A minibinder against an Oceanobacillus spore coat protein

The target, an Oceanobacillus spore coat protein (possibly one domain of it): MGYYRNSDMFQFKESKGCVCDTVQNIVKAQKEVQEEGWNYSIRQLKKGDGMDPQYSTIPFILYTKDDGSPFIGSGIFQAPYHRNDTFFGCIETPVLRAKHFSMDSNCCVKVELLLPISNGCEIQPYPKDKHRVSAYFPEDEPVTDFLATGLCLTLDLKKFLGITCLDAITPIPHEEFFAEERPHNHHHMEY

The starting binder, 64 residues long: MTFAEAYRKTYRALELAKSILSDEQFQQLVELFETRTKEPTDKNRLLLIQLARFTYWQVYEAKN

This is the structural model for those sequences.
Amino acid sequence: MGYYRNSDMFQFKESKGCVCDTVQNIVKAQKEVQEEGWNYSIRQLKKGDGMDPQYSTIPFILYTKDDGSPFIGSGIFQAPYHRNDTFFGCIETPVLRAKHFSMDSNCCVKVELLLPISNGCEIQPYPKDKHRVSAYFPEDEPVTDFLATGLCLTLDLKKFLGITCLDAITPIPHEEFFAEERPHNHHHMEY
Amino acid sequence: MTFAEAYRKTYRALELAKSILSDEQFQQLVELFETRTKEPTDKNRLLLIQLARFTYWQVYEAKN
Repeated sequence: MGYYRNSDMFQFKESKGCVCDTVQNIVKAQKEVQEEGWNYSIRQLKKGDGMDPQYSTIPFILYTKDDGSPFIGSGIFQAPYHRNDTFFGCIETPVLRAKHFSMDSNCCVKVELLLPISNGCEIQPYPKDKHRVSAYFPEDEPVTDFLATGLCLTLDLKKFLGITCLDAITPIPHEEFFAEERPHNHHHMEY
Repeated sequence: MTFAEAYRKTYRALELAKSILSDEQFQQLVELFETRTKEPTDKNRLLLIQLARFTYWQVYEAKN
């Protein structure tokens, strides 16, 4: 009786492309875990079995439309060196987490760079291999964690061909990672 | 990481979380902290590290 209008209206609902739809589902899933997870997390913490009580993040890797190669996110960070001195470094990683979509644009998402960590140390790909995902997951340095770097990008998801999702995790939070005392840096007395 | 270091890390995480969490949520974490600091065992050290990670993540997410 009104099928023509209903069919047309269904097509207006949504599909913005498979990458965009997937990341929208990721953001929804992460929010749902966050909203209903407190009591579950407390119960898991009380069990004391060492398991992560909250799988807050589904990391993902994007592949570009141009040639299907992995998107390698990069960012400049500033870190403590001595006293109040800092230095600038560069992080490169294919691993991202979604934070939120921009309200005013079509499929633009704010993502955060996740840095693969092996036993407390950053993975250092050889320069010749930086374009490959496998360089960030070497067989002889097993990735045990991801660092939430605090470095963010806004990406237009319509520009990507494909997406790979990783298992849900909780990254090392930036404040936790950089708050750890290292033997060489324990006593910056000049502060 | 030593037990003393895990203690301080978790305590700092709780200090940061106090203004972010509800009073009930914060008290639940404090109770876990008190239990996990009764004895300086290897098990309690690891449980403190676990609690610190959970607590720091709550702080991290609230800032974003």

The site included a target helix carrying Trp38, Ile42 and Leu45, the loop after it, a patch around Pro173, and the acidic Glu175, Glu176 and Glu180. The binder met it mainly through its second and third helices. All structures and binding effects described here were computed, not observed. Each variant was built on and compared with the template, the best design up to that point.

1. The L32Y, L51R variant's predicted binding fell far below the template's. Binder Leu32 had packed against target Leu45 and Lys46, while binder Leu51 only grazed Leu45. The variant could not be placed reliably on the target. Added bulk or charge near that leucine may have been responsible.

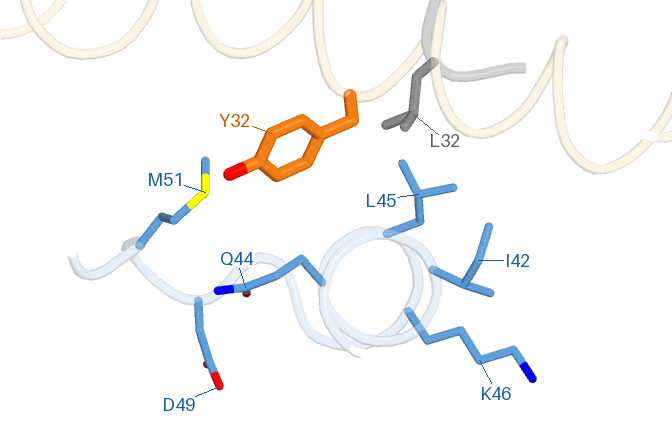
L32Y near target Ile42, Leu45 and Lys46, with the old side chain gray, the new one orange and target residues blue. Here and below, any dashes link polar atoms that lie close in one sampled model; the text counts only contacts that most of the models share.

2. The binder bearing Q25W and Q28I was predicted to underperform the template badly. Binder Trp25 kept its predecessor's contact with target Trp38 and reached Ile42. Binder Ile28 still touched Ile42 but could not reproduce glutamine's hydrogen bond to Trp38, a possible cost, although binder Gln58 gained one.

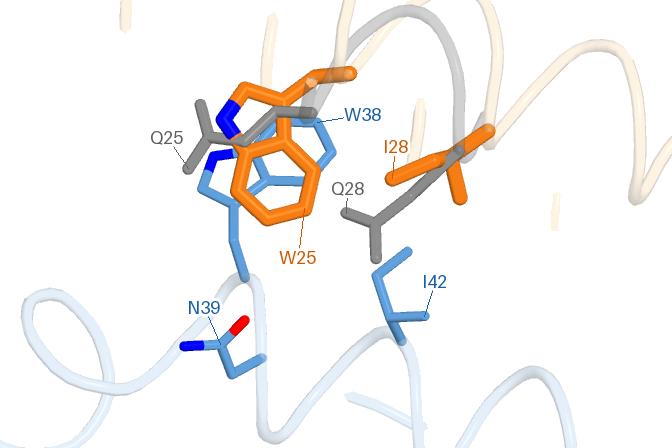
Q25W and Q28I beside target Trp38, Asn39 and Ile42.

3. With L47Y, the binder was expected to bind less readily. Tyrosine kept leucine's contact with target Gly48 and added packing and a backbone hydrogen bond at target Leu45. Elsewhere, binder Phe54 left target Pro53 and binder Gln58 lost its hydrogen bond to target Gln54, perhaps outweighing the local gain.

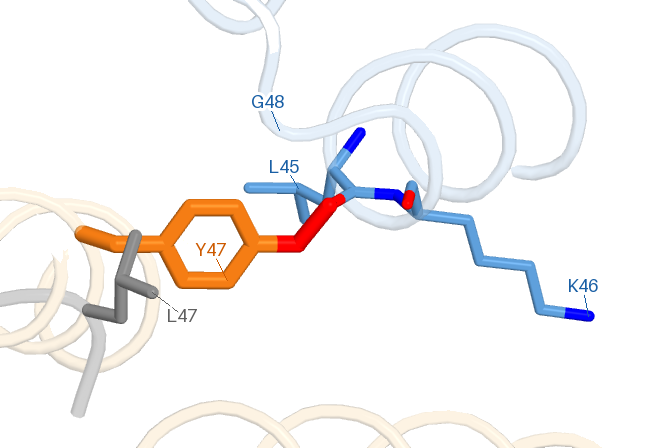
L47Y beside target Leu45, Lys46 and Gly48.

4. With K9R and I49K included, the binder was predicted to outbind the template, and both mutations were carried forward. Binder Arg9 kept lysine's salt bridge to target Glu176 but lost the one to Glu180. Neither isoleucine nor lysine at binder position 49 touched the target steadily. The contacts did not explain the gain, and neither mutation could be credited alone.

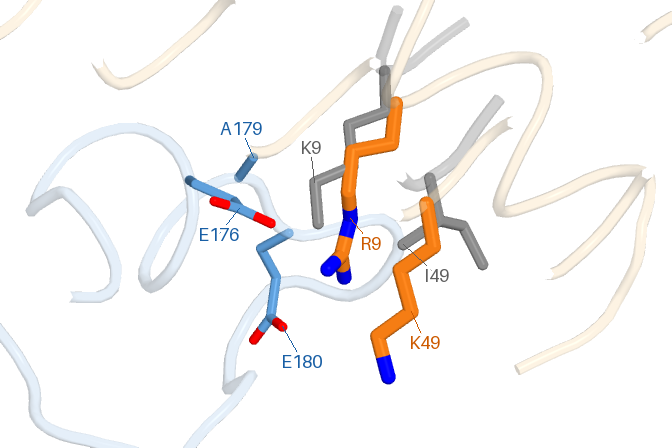
K9R and I49K, with target Glu176, Ala179 and Glu180.

5. The F54W variant's computed binding was far weaker than the template's. Like phenylalanine, tryptophan packed on target Trp38, Ser41 and Leu45, but it missed Pro53, and binder Gln58 lost its hydrogen bond to target Gln54. The larger ring probably fitted this space poorly.

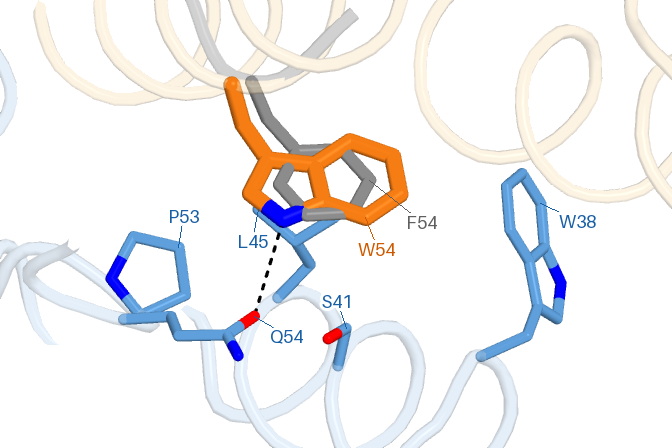
F54W among target Trp38, Ser41, Leu45, Pro53 and Gln54.

6. The binder bearing Q28E underperformed the template in the prediction. Glutamate preserved the hydrogen bond to target Trp38 but gave up glutamine's packing on target Ile42. A charged group may have been less comfortable than a neutral amide beside these hydrophobic residues.

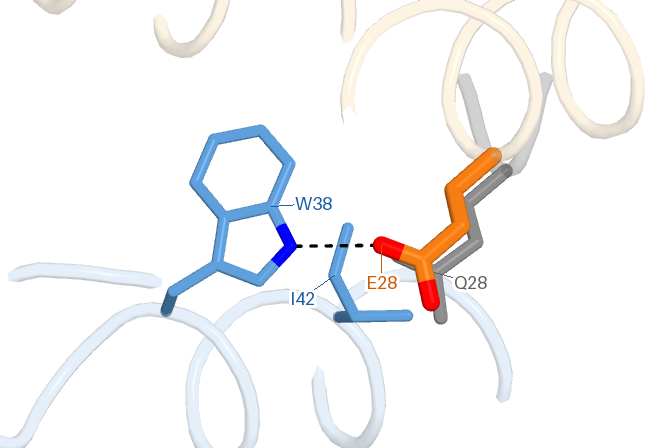
Q28E beside target Trp38 and Ile42.

7. With R36I and E61L, the binder was modelled as binding less readily. Binder Arg36 had hydrogen-bonded to the backbone of target Leu45, whereas isoleucine made no lasting contact. Binder Leu61 traded glutamate's salt bridge with target Arg97 for packing on target Gln34. Either polar loss could have mattered.

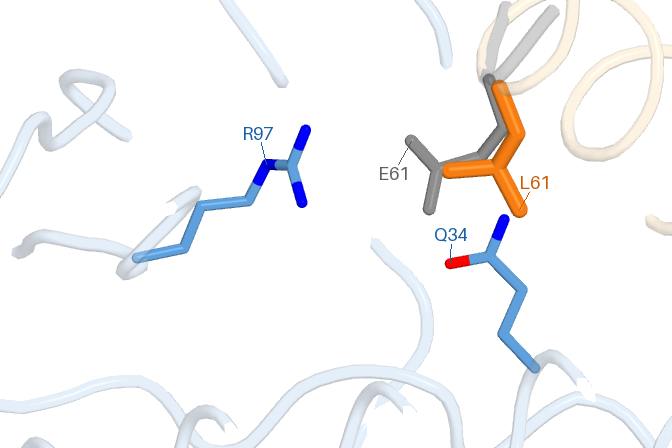
E61L with target Gln34 and Arg97.

8. With W57Q and Y60F included, the binder was expected to fall far short of the template. Binder Trp57 had hydrogen-bonded to target Ser56 and lain against Arg97, Ala148, Thr170, Pro171 and Pro173. Binder Tyr60 had hydrogen-bonded to target Glu112 and the Gly150 backbone. Without the indole and the hydroxyl, no dependable binding arrangement emerged, suggesting that at least one was an anchor.

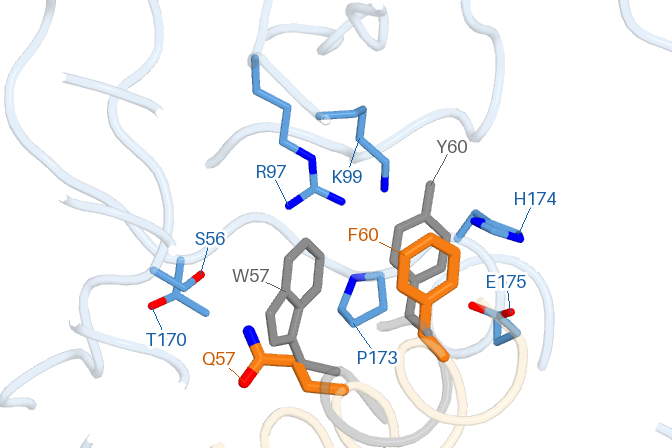
W57Q and Y60F near target Ser56, Arg97, Lys99 and Pro173.

9. The Q25V, N64W variant's predicted binding lagged far behind the template's. Binder Val25 still touched target Trp38, and binder Trp64 packed on target Gly150, where asparagine had only brushed Lys99. However, binder Gln28 and Leu29 lost their hydrogen bond and packing with Trp38, so the second helix may have sat less well.

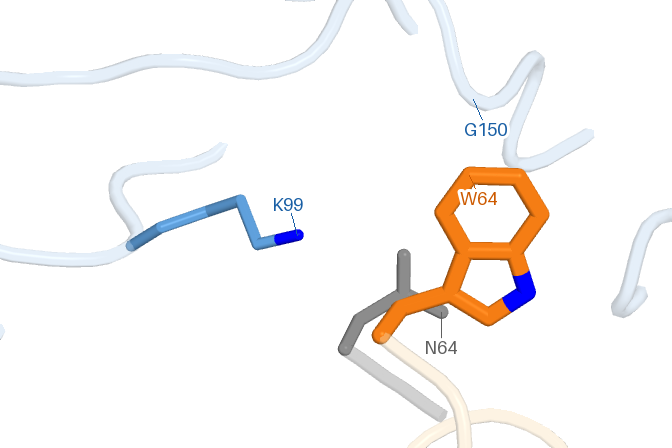
N64W near target Lys99 and Gly150.

10. The binder bearing Y56L was predicted to outperform the template and replaced it. Leucine kept tyrosine's packing on target Pro173 and Glu176 but not Glu175. Binder Arg9 gained a salt bridge to target Glu180, while binder Arg53 lost its bridge to Glu176. The smaller side chain may have let the binder settle better against this acidic stretch.

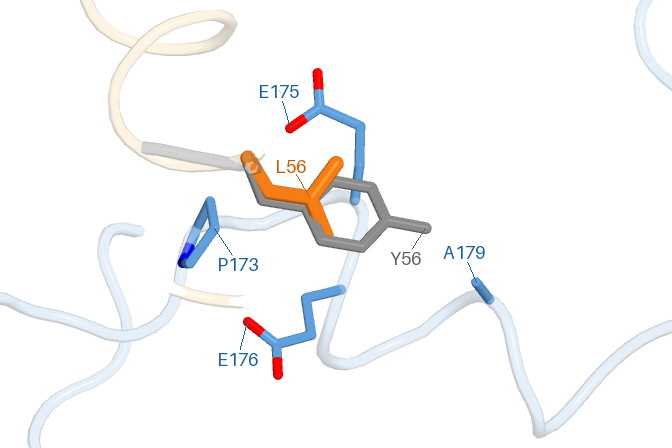
Y56L beside target Pro173, Glu175 and Glu176.

11. With Q50F and the reversion L56Y, the binder was expected to bind far less readily. Binder Tyr56 recovered the contact with target Glu175. Binder Phe50 lay on target Gly50, Met51 and Pro53, but lacked glutamine's packing on Leu45 and hydrogen bond to the Met51 backbone. Both mutations could have contributed.

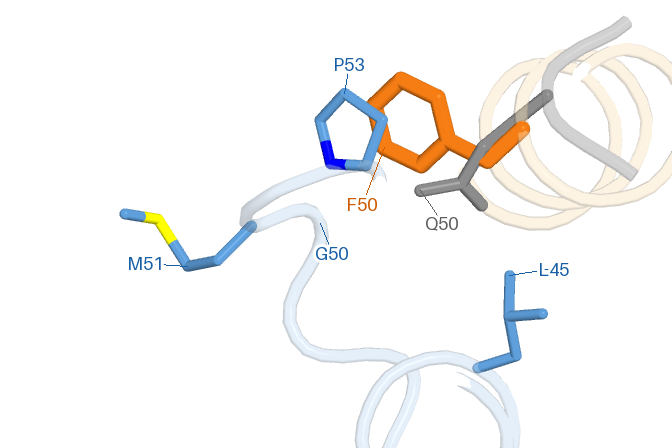
Q50F among target Leu45, Gly50, Met51 and Pro53.

12. With R9H and L29F included, the binder was predicted to trail the template by a wide margin. Histidine, shorter than arginine and usually neutral, touched target Glu176 but lost the salt bridges to it and Glu180. Binder Phe29 lost leucine's packing on target Trp38. Either loss was a plausible cause.

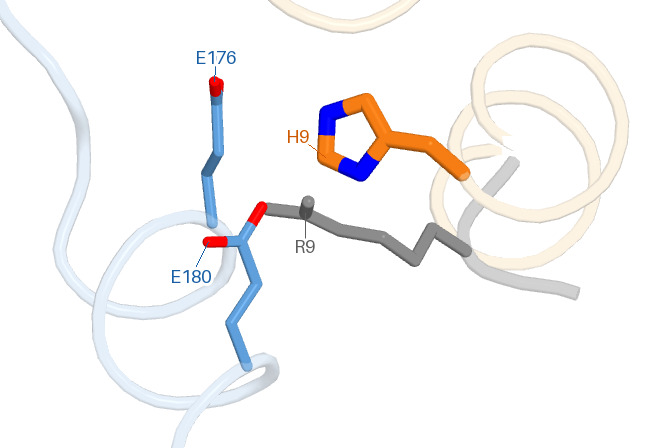
R9H beside target Glu176 and Glu180.

13. The R36F, L56Y variant's modelled binding was weaker than the template's. Binder Phe36 barely reached target Leu45 and lacked arginine's hydrogen bond to its backbone. Binder Tyr56 again touched target Glu175, and binder Arg9 let go of target Glu180. This mirrored variant 10, so the reversion alone might have explained the decline.

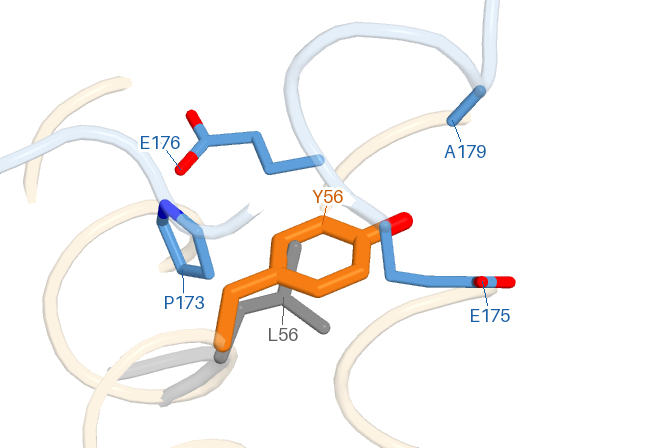
L56Y beside target Pro173, Glu175 and Glu176.

14. The binder bearing only Q50F was predicted to underperform the template greatly. The ring packed on target Met51 and Pro53, but glutamine's backbone hydrogen bond and its contacts with target Leu45 and Gly50 were gone. Binder Phe54 also lost target Pro53. This mutation was therefore damaging even with binder Leu56 in place.

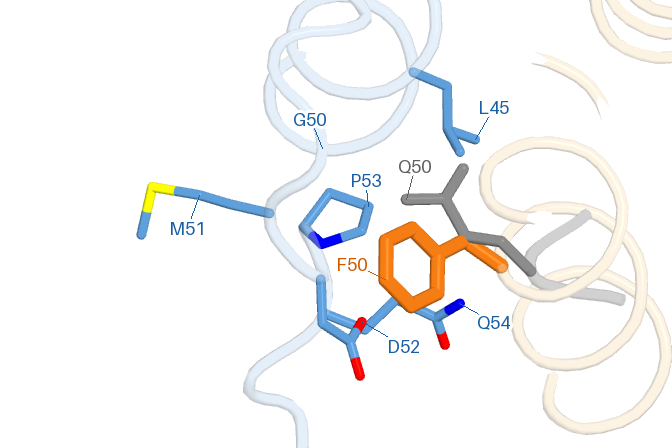
Q50F with target Leu45, Gly50, Met51 and Pro53.

15. With F54W, now on the Leu56 template, the binder was computed to bind far less readily. Tryptophan retained target Pro53 this time but lost target Gln54, and binder Gln58 lost both Gln54 and target Trp38. Both F54W variants broke Gln58's hydrogen bond, suggesting that the bigger ring disturbed its neighbor.

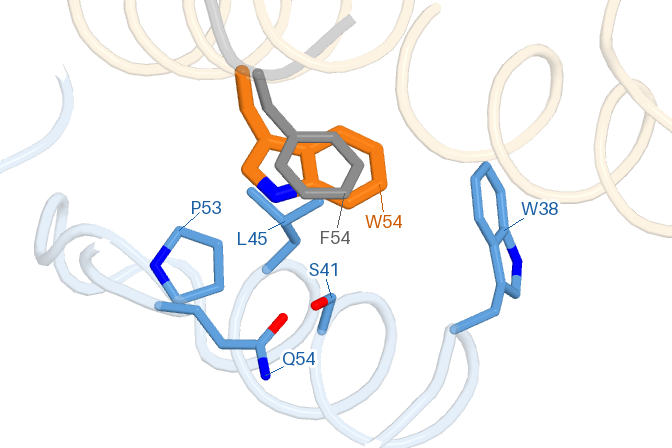
F54W surrounded by target Trp38, Ser41, Leu45, Pro53 and Gln54.

16. With K49Q and Q50A included, the binder was expected to rank far below the template. Binder position 49 still had no stable target contact. Binder Ala50 scarcely touched target Leu45 and could not hydrogen-bond to Met51 as glutamine had. That made Q50A the likelier cause, though it was not tested alone.

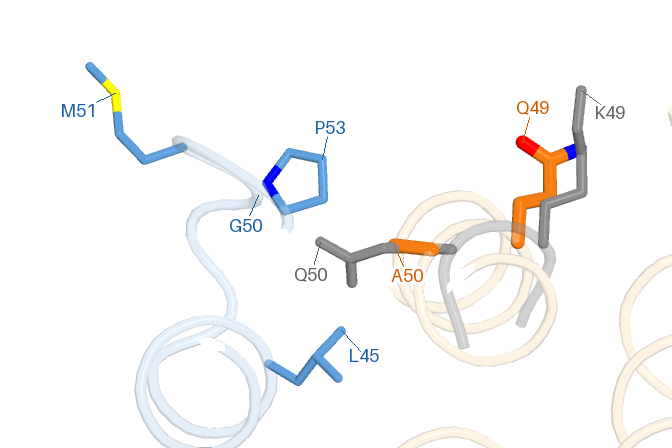
Q50A and K49Q, with target Leu45, Gly50, Met51 and Pro53.

17. The Q50N variant's predicted binding was much poorer than the template's. Asparagine, an amide one carbon shorter, hydrogen-bonded to the backbone of target Gly50 instead of Met51 and no longer packed on target Leu45. Glutamine's reach, as well as its polarity, appeared to matter.

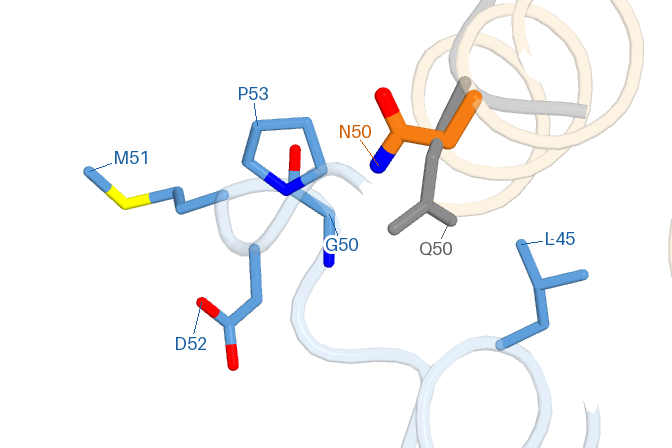
Q50N near target Leu45, Gly50 and Met51.

18. The binder bearing R36F and Q50F fared far worse than the template in the prediction. Binder Phe36 packed on target Leu45, and binder Phe50 spread along the target loop from Gly50 to Pro53. The new packing apparently could not replace the backbone hydrogen bonds that arginine and glutamine had made.

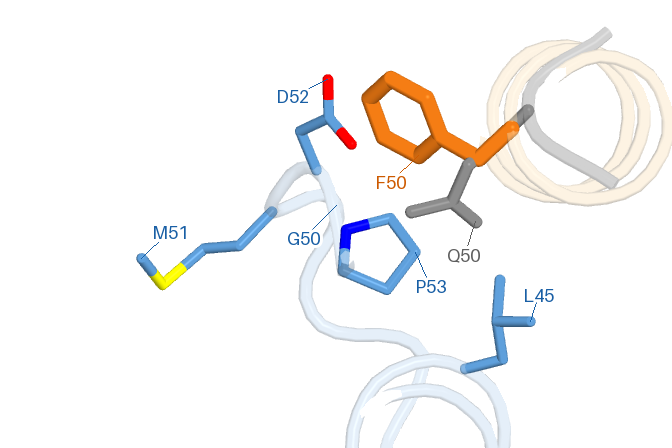
Q50F along target Gly50, Met51, Asp52 and Pro53, with Leu45.

The best design overall was variant 10, carrying K9R, I49K and Y56L. It was predicted to bind better than the starting binder, with a confidently modelled interface.

Its sequence: MTFAEAYRRTYRALELAKSILSDEQFQQLVELFETRTKEPTDKNRLLLKQLARFTLWQVYEAKN

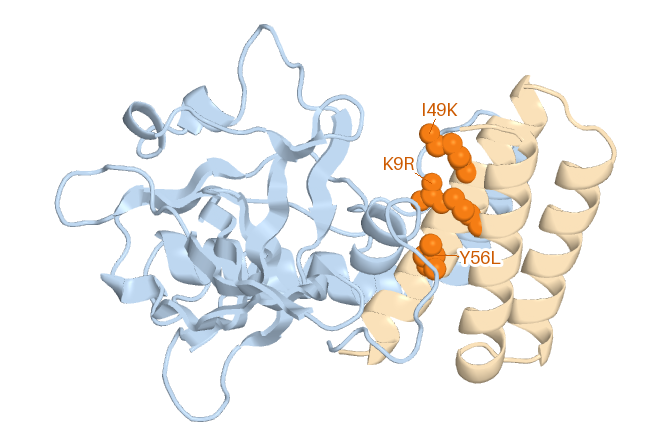
The final complex, with the target pale blue, the binder pale orange and side chains that differ from the start as orange spheres.

The predictions favored a third helix with glutamine at binder position 50 to reach the target's Met51 backbone, phenylalanine at 54 between target Trp38 and Leu45, and leucine rather than tyrosine at 56 against target Pro173. They also favored keeping binder Trp57 and Tyr60, although these were tested only together.

Around that core, the preferred design had neutral Gln28 and aliphatic Leu29 and Leu32 against the target's Trp38 helix, and binder Arg36 at the Leu45 backbone. Its charges complemented the target's: binder Arg9 paired with Glu176 and Glu180, Arg53 with Asp145, Lys63 with Glu175, and Glu61 with Arg97. Most of these positions were changed only in pairs or not at all, so their individual worth remained uncertain.

The predictions argued against larger rings at binder positions 47 and 54, a negative charge at 28, and shorter or aromatic replacements for Gln50. Preserving the existing hydrogen bonds and fit was generally favored over adding hydrophobic contact.